User: The target is an EfeO-type cupredoxin-like domain-containing protein from Lactobacillus, possibly just one domain of it.

Target sequence: MFFSNKQKQTIVVDKGYEPSEIHFKQGKPAEITFKVKTDNACLREVDFKSLDQKMDLFAPGKHQIAIPTDQKGEIPFVCGMDMFHGKIVVD

Starting nanobody, numbered sequentially along the chain: QVQLQESGGGLVQAGGSLRLSCTVSGRISRYFTLGWFRQAAGKGREFVAAMLWSEGSTYHTDSVKGRFTISKDSAKNTMYLQMNSLKPEDTAVYYCAHRSLYSSDFDEEYYDNWGQGTQVTVSS

Backbone model:
């Protein structure tokens, strides 16, 4: 059995994003899973605007998104009302 | 919005090969996920293989690993499924499916657009 080199991060969604800053290495597969612990409607939606990727975190199912790591840089994400912020740093 | 067109299905002898194509048209974003699913007569639809489009990361179900290869031609917005060493058990309708979310979770219920399907029949 081979263990994956995939980079995984769980973000707890409660009083914002925890953690709110995530670091991934360039060139290795990466994914984020959002774990929702709140019914606060402001945190229903997460938007990765630079990726044109948006998720409804209150929908049923697993809230997993793959993160491109082919280029170094920052990938910000925000809630649907632009009140809570996070970022992914690819370096 | 997004349209999918499969081709390449047919009848083939066991041990033979086929290549399926899936062309994506319409409003195509930079990041999305394409998958191949199949449904044998009287069975549920099952995941076969998928690709995270922009980076080209590929995934296969265990029963097809080493026999099926997923690839793309970005200039033609086309995904391929190369099926080698075909077995009668591979007989199914093969579907191309699109998910607007860039995700390595391949549960069929997350896919928002589906092609019409193409029949693959493998005779013994």
């Amino acid at each position: 059995m081979f263990f994956s080199n995939k980079q995984k991060q769980t973000i707890v969604v409660d009083k914002g994003y925890e953690p709110s800053e995530i670091h991934f290495k360039q060139g290795k597969p990466a994914e984020i899973t959002f774990k929702v612990k709140t019914d606060n409607a402001c945190l229903r939606e997460v938007d990765f605007k630079s990726l044109d990727q948006k998720m409804d975190l209150f929908a049923p199912g697993k809230h997993q998104i793959a993160i491109p790591t082919d280029q170094k840089g920052e990938i910000p994400f925000v809630c649907g009302m632009d009140m809570f912020h996070g970022k992914i740093v690819v370096d | 919005q997004v349209q999918l067109q499969e081709s390449g299905g047919g009848l083939v002898q066991a041990g033979g090969s086929l290549r399926l194509s899936c062309t994506v048209s319409g409003r195509i974003s930079r990041y999305f996920t394409l998958g191949w699913f199949r449904q044998a007569a009287g069975k549920g639809r099952e995941f076969v293989a998928a690709m995270l489009w922009s980076e080209g990361s590929t995934y296969h179900t265990d029963s097809v690993k080493g026999r099926f290869t997923i690839s793309k031609d970005s200039a033609k917005n086309t995904m391929y499924l190369q099926m080698n060493s075909l077995k009668p058990e591979d007989t199914a309708v093969y579907y191309c499916a699109h998910r607007s979310l860039y995700s390595s979770d391949f549960d069929e219920e997350y896919y928002d657009n589906w092609g019409q399907g193409t029949q693959v029949t493998v005779s013994s």

Expert: The structures and binding effects that follow are model predictions, and experiments might show something different.

User: What does S103H do to the nanobody?

Expert: S103, in CDR3, hydrogen-bonds to the backbone of target Q64. With histidine, predicted affinity falls sharply, and the model cannot place the nanobody reliably. The ring is probably too bulky to sit where a small hydroxyl reaches the target's strand. The starting design remains the template that changes are made on.

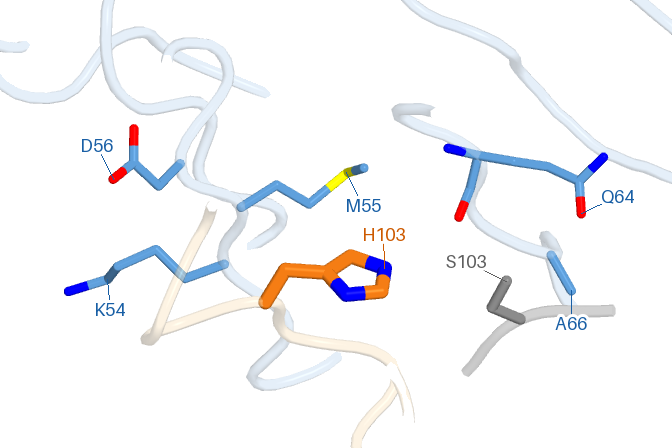
S103H is laid onto the starting pose near target M55, Q64 and A66, with the old side chain gray, the new one orange and target residues blue. Only one of the repeated predictions is pictured each time, with dashes for its possible hydrogen bonds; the text goes by what most predictions agree on, which may be fewer bonds.

User: And D105W, further along that loop?

Expert: D105 also hydrogen-bonds to target Q64, through its own backbone. The mutant comes out far behind in the prediction, with no dependable binding pose. Tryptophan has the same backbone atoms, so its bulk or the lost charge may disturb the loop that positions them.

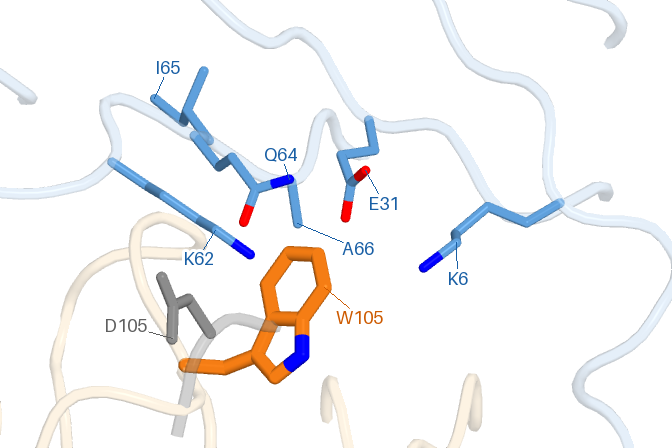
D105W is shown with target E31, K62 and Q64.

User: What if L101 becomes lysine?

Expert: L101, in CDR3, rests against target M55 and I65. L101K makes the modelled interaction much weaker and leaves the pose uncertain. Pressing a charge against those two hydrophobic side chains is likely to be costly.

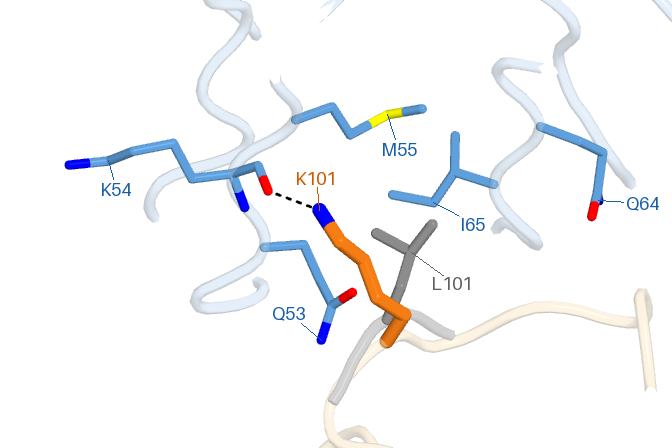
L101K appears beside target M55 and I65.

User: How does Y31W fare in CDR1?

Expert: Y31 lies against target L51 and P68, and its backbone hydrogen-bonds to target Q53. The change is expected to reduce affinity. Tryptophan keeps all of this and adds side-chain contact with Q53, so the contacts don't explain the loss. The larger ring may simply fit less comfortably.

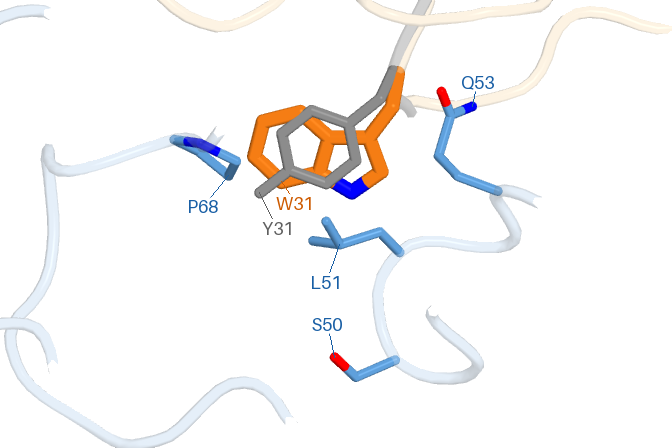
Y31W is drawn with target L51, Q53 and P68.

User: What about S54Y in CDR2?

Expert: S54 has no lasting contact with the target. Predicted affinity rises with tyrosine, and this mutant becomes the template. The new side chain lies against target P68 and D70 and hydrogen-bonds to D70, while the nanobody's E55 is no longer close to D70's like charge. Tyrosine plausibly suits the spot because it offers a flat face to the proline and a hydroxyl to the carboxylate.

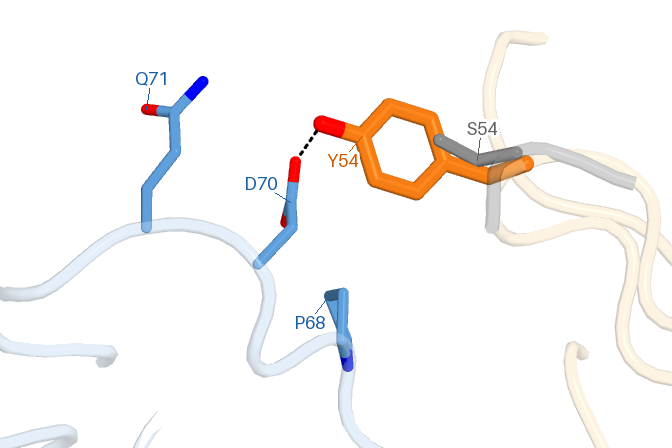
S54Y is shown near target P68, D70 and Q71.

User: Suppose that position then takes methionine, Y54M.

Expert: That replaces the tyrosine bridging target P68 and D70, and the modelled interaction gets much weaker. Methionine finds no stable contact, and the nanobody's E55 is back against D70, acid beside acid. Hydrophobic length alone seems insufficient, though ring and hydroxyl go together here and their contributions can't be separated. Y54 stays.

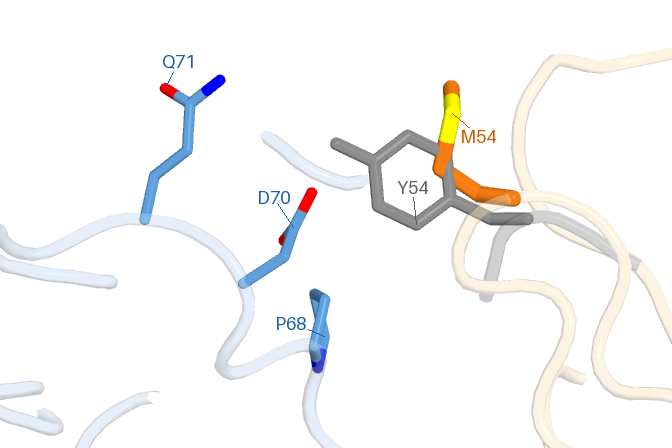
Y54M is seen alongside target P68 and D70.

User: Back in CDR3, what happens with S100T?

Expert: S100 uses its backbone to hydrogen-bond to target Q53. Predicted affinity is essentially unchanged. Threonine keeps the bond, and the extra methyl is presumably tolerated because the side chain isn't what engages the target. The template retains serine.

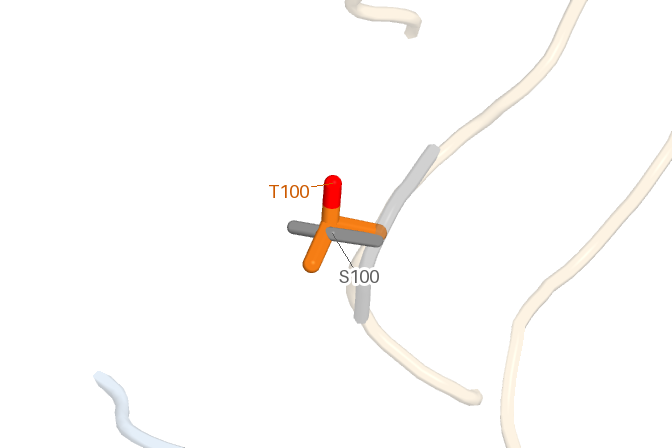
S100T is shown with no target residue close enough to draw.

User: And Y102W?

Expert: Y102 leans on target A66 and P68, while its backbone hydrogen-bonds to target Q53 and to the backbone of A66. Tryptophan comes out far behind in the prediction. It preserves those contacts and reaches target I67, and the nanobody's Y110 gains a bond to the backbone of target P60. However, the nanobody's Y54 and E55 both lose their hold on P68. The bigger ring may push CDR2 off the proline, costing more than it gains.

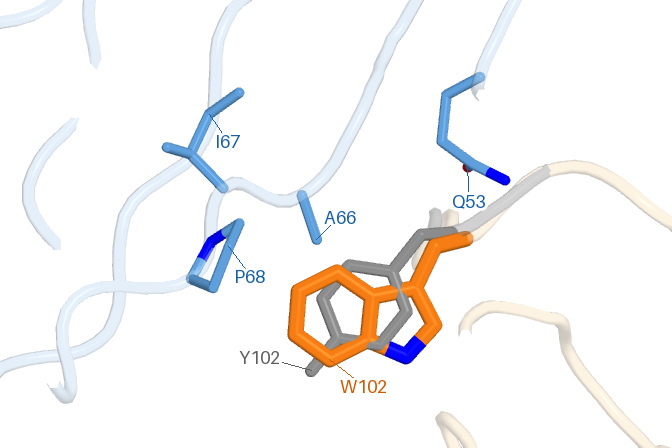
Y102W is drawn among target Q53, A66, I67 and P68.

User: What does the charge reversal R99D do?

Expert: R99, in CDR3, makes no consistent contact with the target. The change is expected to reduce affinity greatly. Aspartate makes none either, so the contacts give no explanation. Arginine might support the loop's shape or help the overall charge balance.

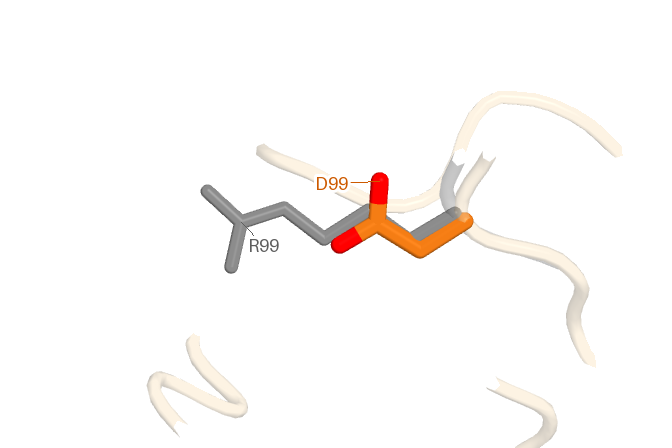
R99D is pictured with no target residue near enough to include.

User: How about L52D?

Expert: L52, in CDR2, only grazes target A66. Predicted affinity falls steeply with aspartate, and no reliable pose emerges. The leucine may matter mainly for packing within the nanobody, where a short, charged side chain would be a poor substitute.

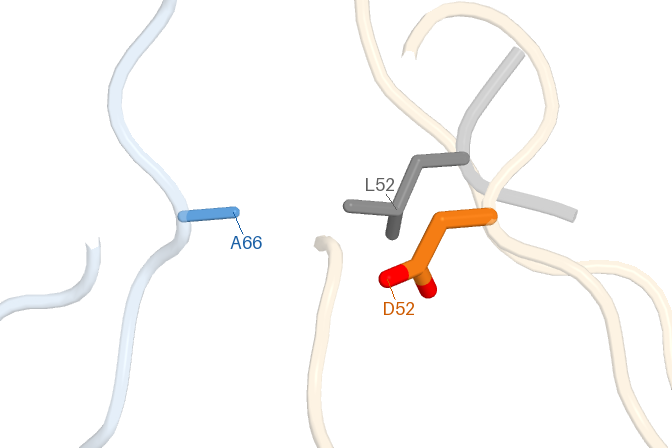
L52D is shown next to target A66.

User: What comes of Y110R?

Expert: Y110, late in CDR3, hydrogen-bonds to the backbone of target K62. The mutant comes out about level in the prediction. Arginine bonds to the same backbone, which suggests that a long hydrogen-bond donor can serve without being aromatic. The template keeps tyrosine.

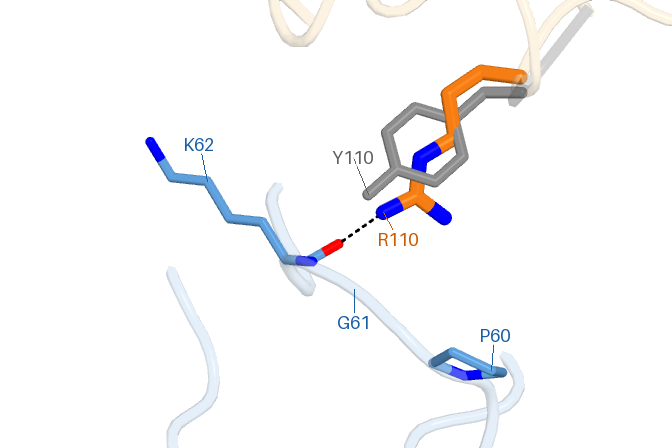
Y110R appears with target P60, G61 and K62.

User: What about L101A?

Expert: This shortens the leucine that meets target M55 and I65, and the modelled interaction becomes far weaker. Alanine only brushes target Q53, and the nanobody's Y102 picks up contact with Q53 as well. A lone methyl probably leaves the hydrophobic patch unfilled, so lysine's charge need not be the only way to spoil this position.

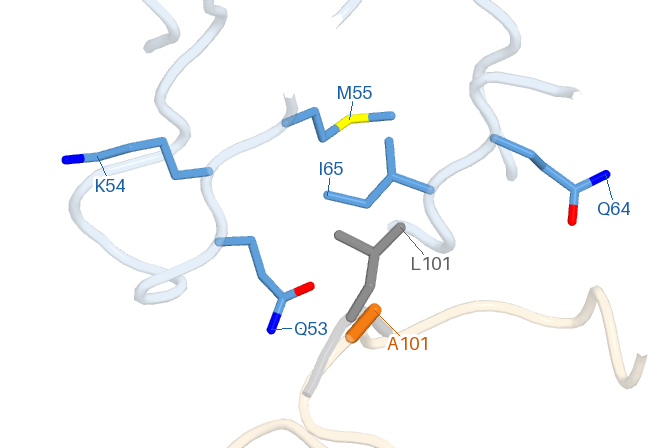
L101A is drawn with target Q53, M55 and I65.

User: And Y59G, which removes a whole side chain?

Expert: Y59, in CDR2, has only slight contact with target K6. Predicted affinity holds about steady. Glycine comes just within reach of target F2, and the nanobody's L52 settles against target A66. The ring seems to add little at this edge, or the closer L52 makes up for it. The change isn't carried forward.

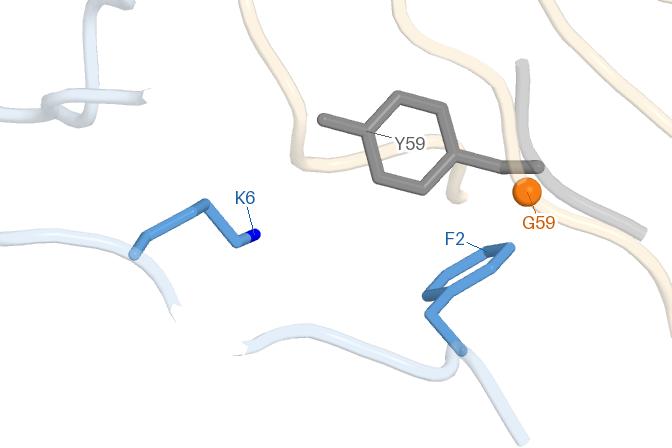
Y59G is shown near target F2 and K6.

User: How does L101S compare with the template?

Expert: Here the leucine against target M55 and I65 gives way to a small polar residue. It is expected to reduce affinity severely. Serine hardly reaches target Q53, and the nanobody's Y110 loses its bond to target K62. Like alanine, it likely leaves the patch uncovered, and the loop may shift as a result.

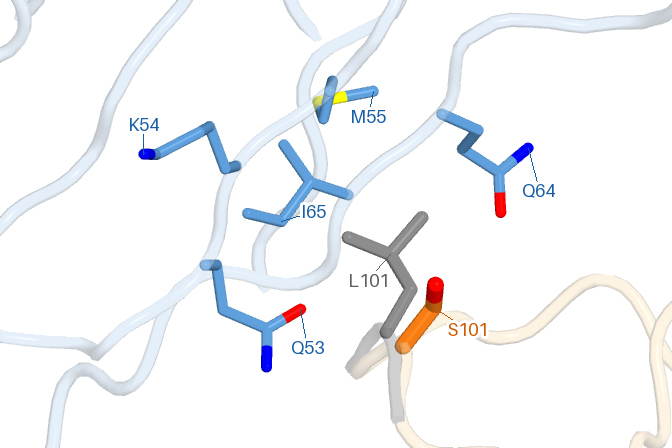
L101S is seen beside target Q53, M55 and I65.

User: And L101I?

Expert: The same leucine, with its contacts to target M55 and I65, is swapped for its isomer. The modelled interaction stays about as strong. Isoleucine makes only light contact with target Q53, K54, M55 and Q64. Taken with the other substitutions, this suggests that hydrophobic bulk of about leucine's size matters more than the exact contacts. Leucine stays in the template.

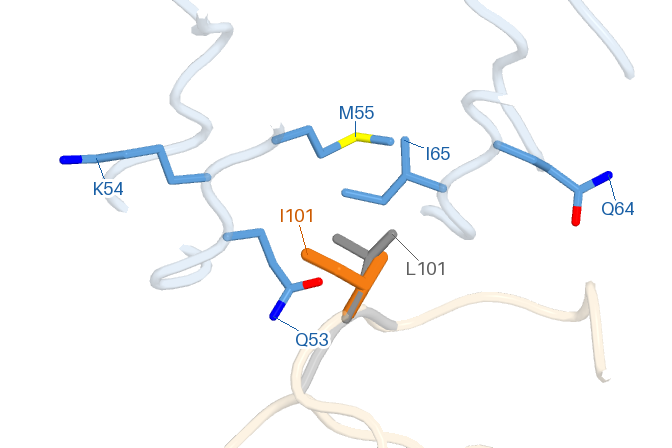
L101I is drawn with target Q53, K54, M55, Q64 and I65.

User: What does L52F do?

Expert: In the template, L52 just skims target A66. Phenylalanine comes out far behind in the prediction, and the model settles on no trustworthy pose. Since both a charged residue and a larger hydrophobic one fare badly, this position may need leucine's particular size and shape to arrange the loops.

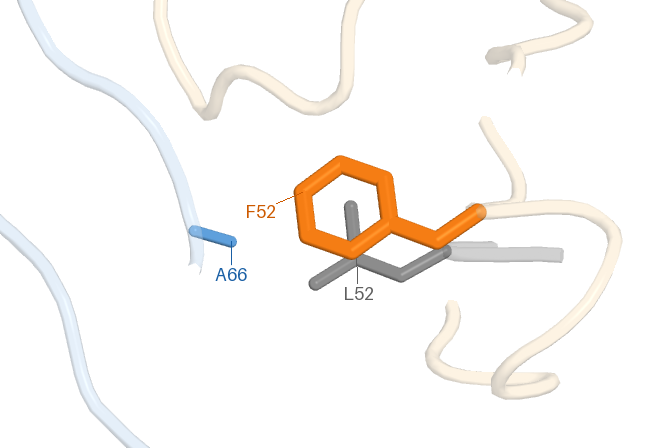
L52F is pictured with target A66.

User: What about Y102D?

Expert: Y102 covers target A66 and P68 with its ring and bonds to target Q53 and A66 with its backbone. Predicted affinity drops a long way, and the binding pose becomes unreliable. Aspartate would put a charge on a nonpolar surface. Together with the tryptophan mutant, that points to a site suited to a tyrosine-sized ring.

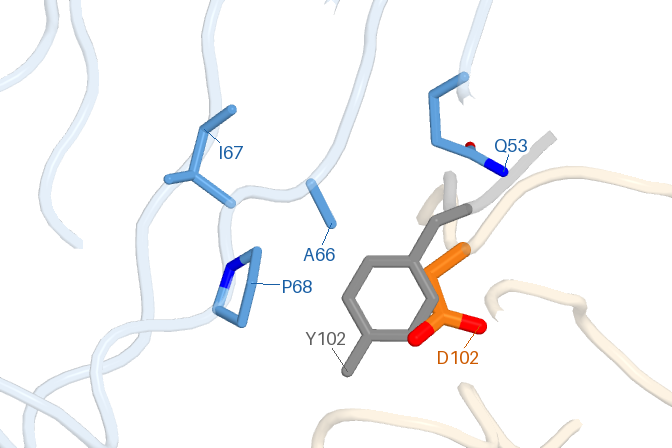
Y102D is laid onto the template's pose beside target Q53, A66, I67 and P68.

User: And Y31N?

Expert: In the current template, Y31 nestles against target L51, Q53 and P68 and keeps its backbone bond to Q53. The modelled interaction gets much weaker, with no well-defined pose. Asparagine is probably too small and polar to cover the leucine and proline. Tryptophan's milder loss suggests that an aromatic ring matters, with tyrosine the better fit.

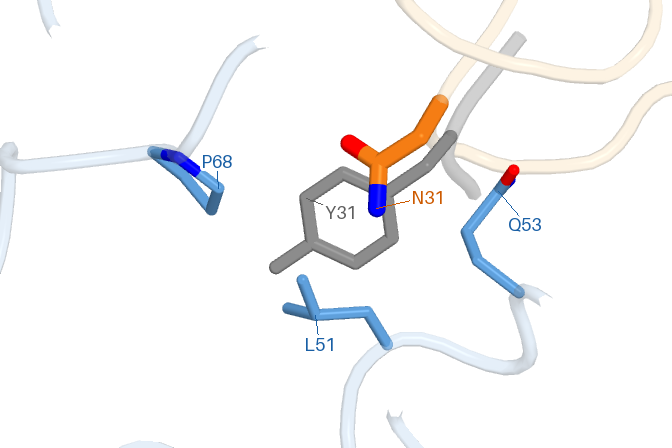
Y31N is shown with target L51, Q53 and P68.

User: What happens with S57Y?

Expert: S57, in CDR2, makes no persistent contact with the target. The change is expected to enhance affinity, and the mutant becomes the template. Tyrosine reaches target P29, and laying a ring against that proline likely accounts for the gain. The nanobody's E55 is again near target D70, so that pairing of like charges appears tolerable.

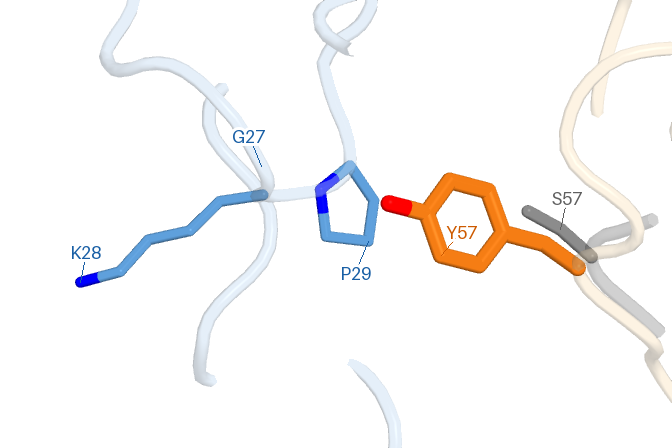
S57Y is drawn near target G27, K28 and P29.

User: Which design is best overall, and what does this target want from a binder?

Expert: The best is S54Y+S57Y, which comes out far ahead of the starting design in the prediction and has a confidently modelled interface.

Final sequence: QVQLQESGGGLVQAGGSLRLSCTVSGRISRYFTLGWFRQAAGKGREFVAAMLWYEGYTYHTDSVKGRFTISKDSAKNTMYLQMNSLKPEDTAVYYCAHRSLYSSDFDEEYYDNWGQGTQVTVSS

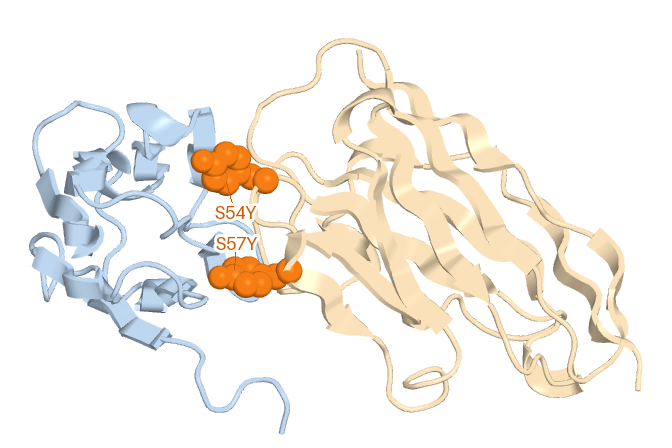
The whole final complex shows the target in pale blue, the nanobody in pale orange and the changed side chains, Y54 and Y57, as orange spheres.

The predictions favor a CDR3 that holds its hydrogen bonds to the target's strands: binder S100 and Y102 to Q53, Y102 to A66, and S103, S104 and D105 to Q64, with S104 also reaching target E31. Binder position 101 needs a bulky aliphatic side chain, leucine or isoleucine, by target M55 and I65.

They also favor tyrosines against the target's prolines. Binder Y31, Y54 and Y102 surround P68, with Y54 hydrogen-bonding to target D70, and binder Y57 covers P29. Both gains come from replacing a CDR2 serine that makes no steady contact with a tyrosine that does.

On the binder, threonine at 100, arginine at 110 and glycine at 59 make little predicted difference. The predictions argue against tryptophan or small polar residues at 31 and 102, small or charged residues at 101, methionine at 54, and bulky rings at 103 and 105. They also favor keeping binder L52 and R99, which seem to matter despite little or no contact with the target.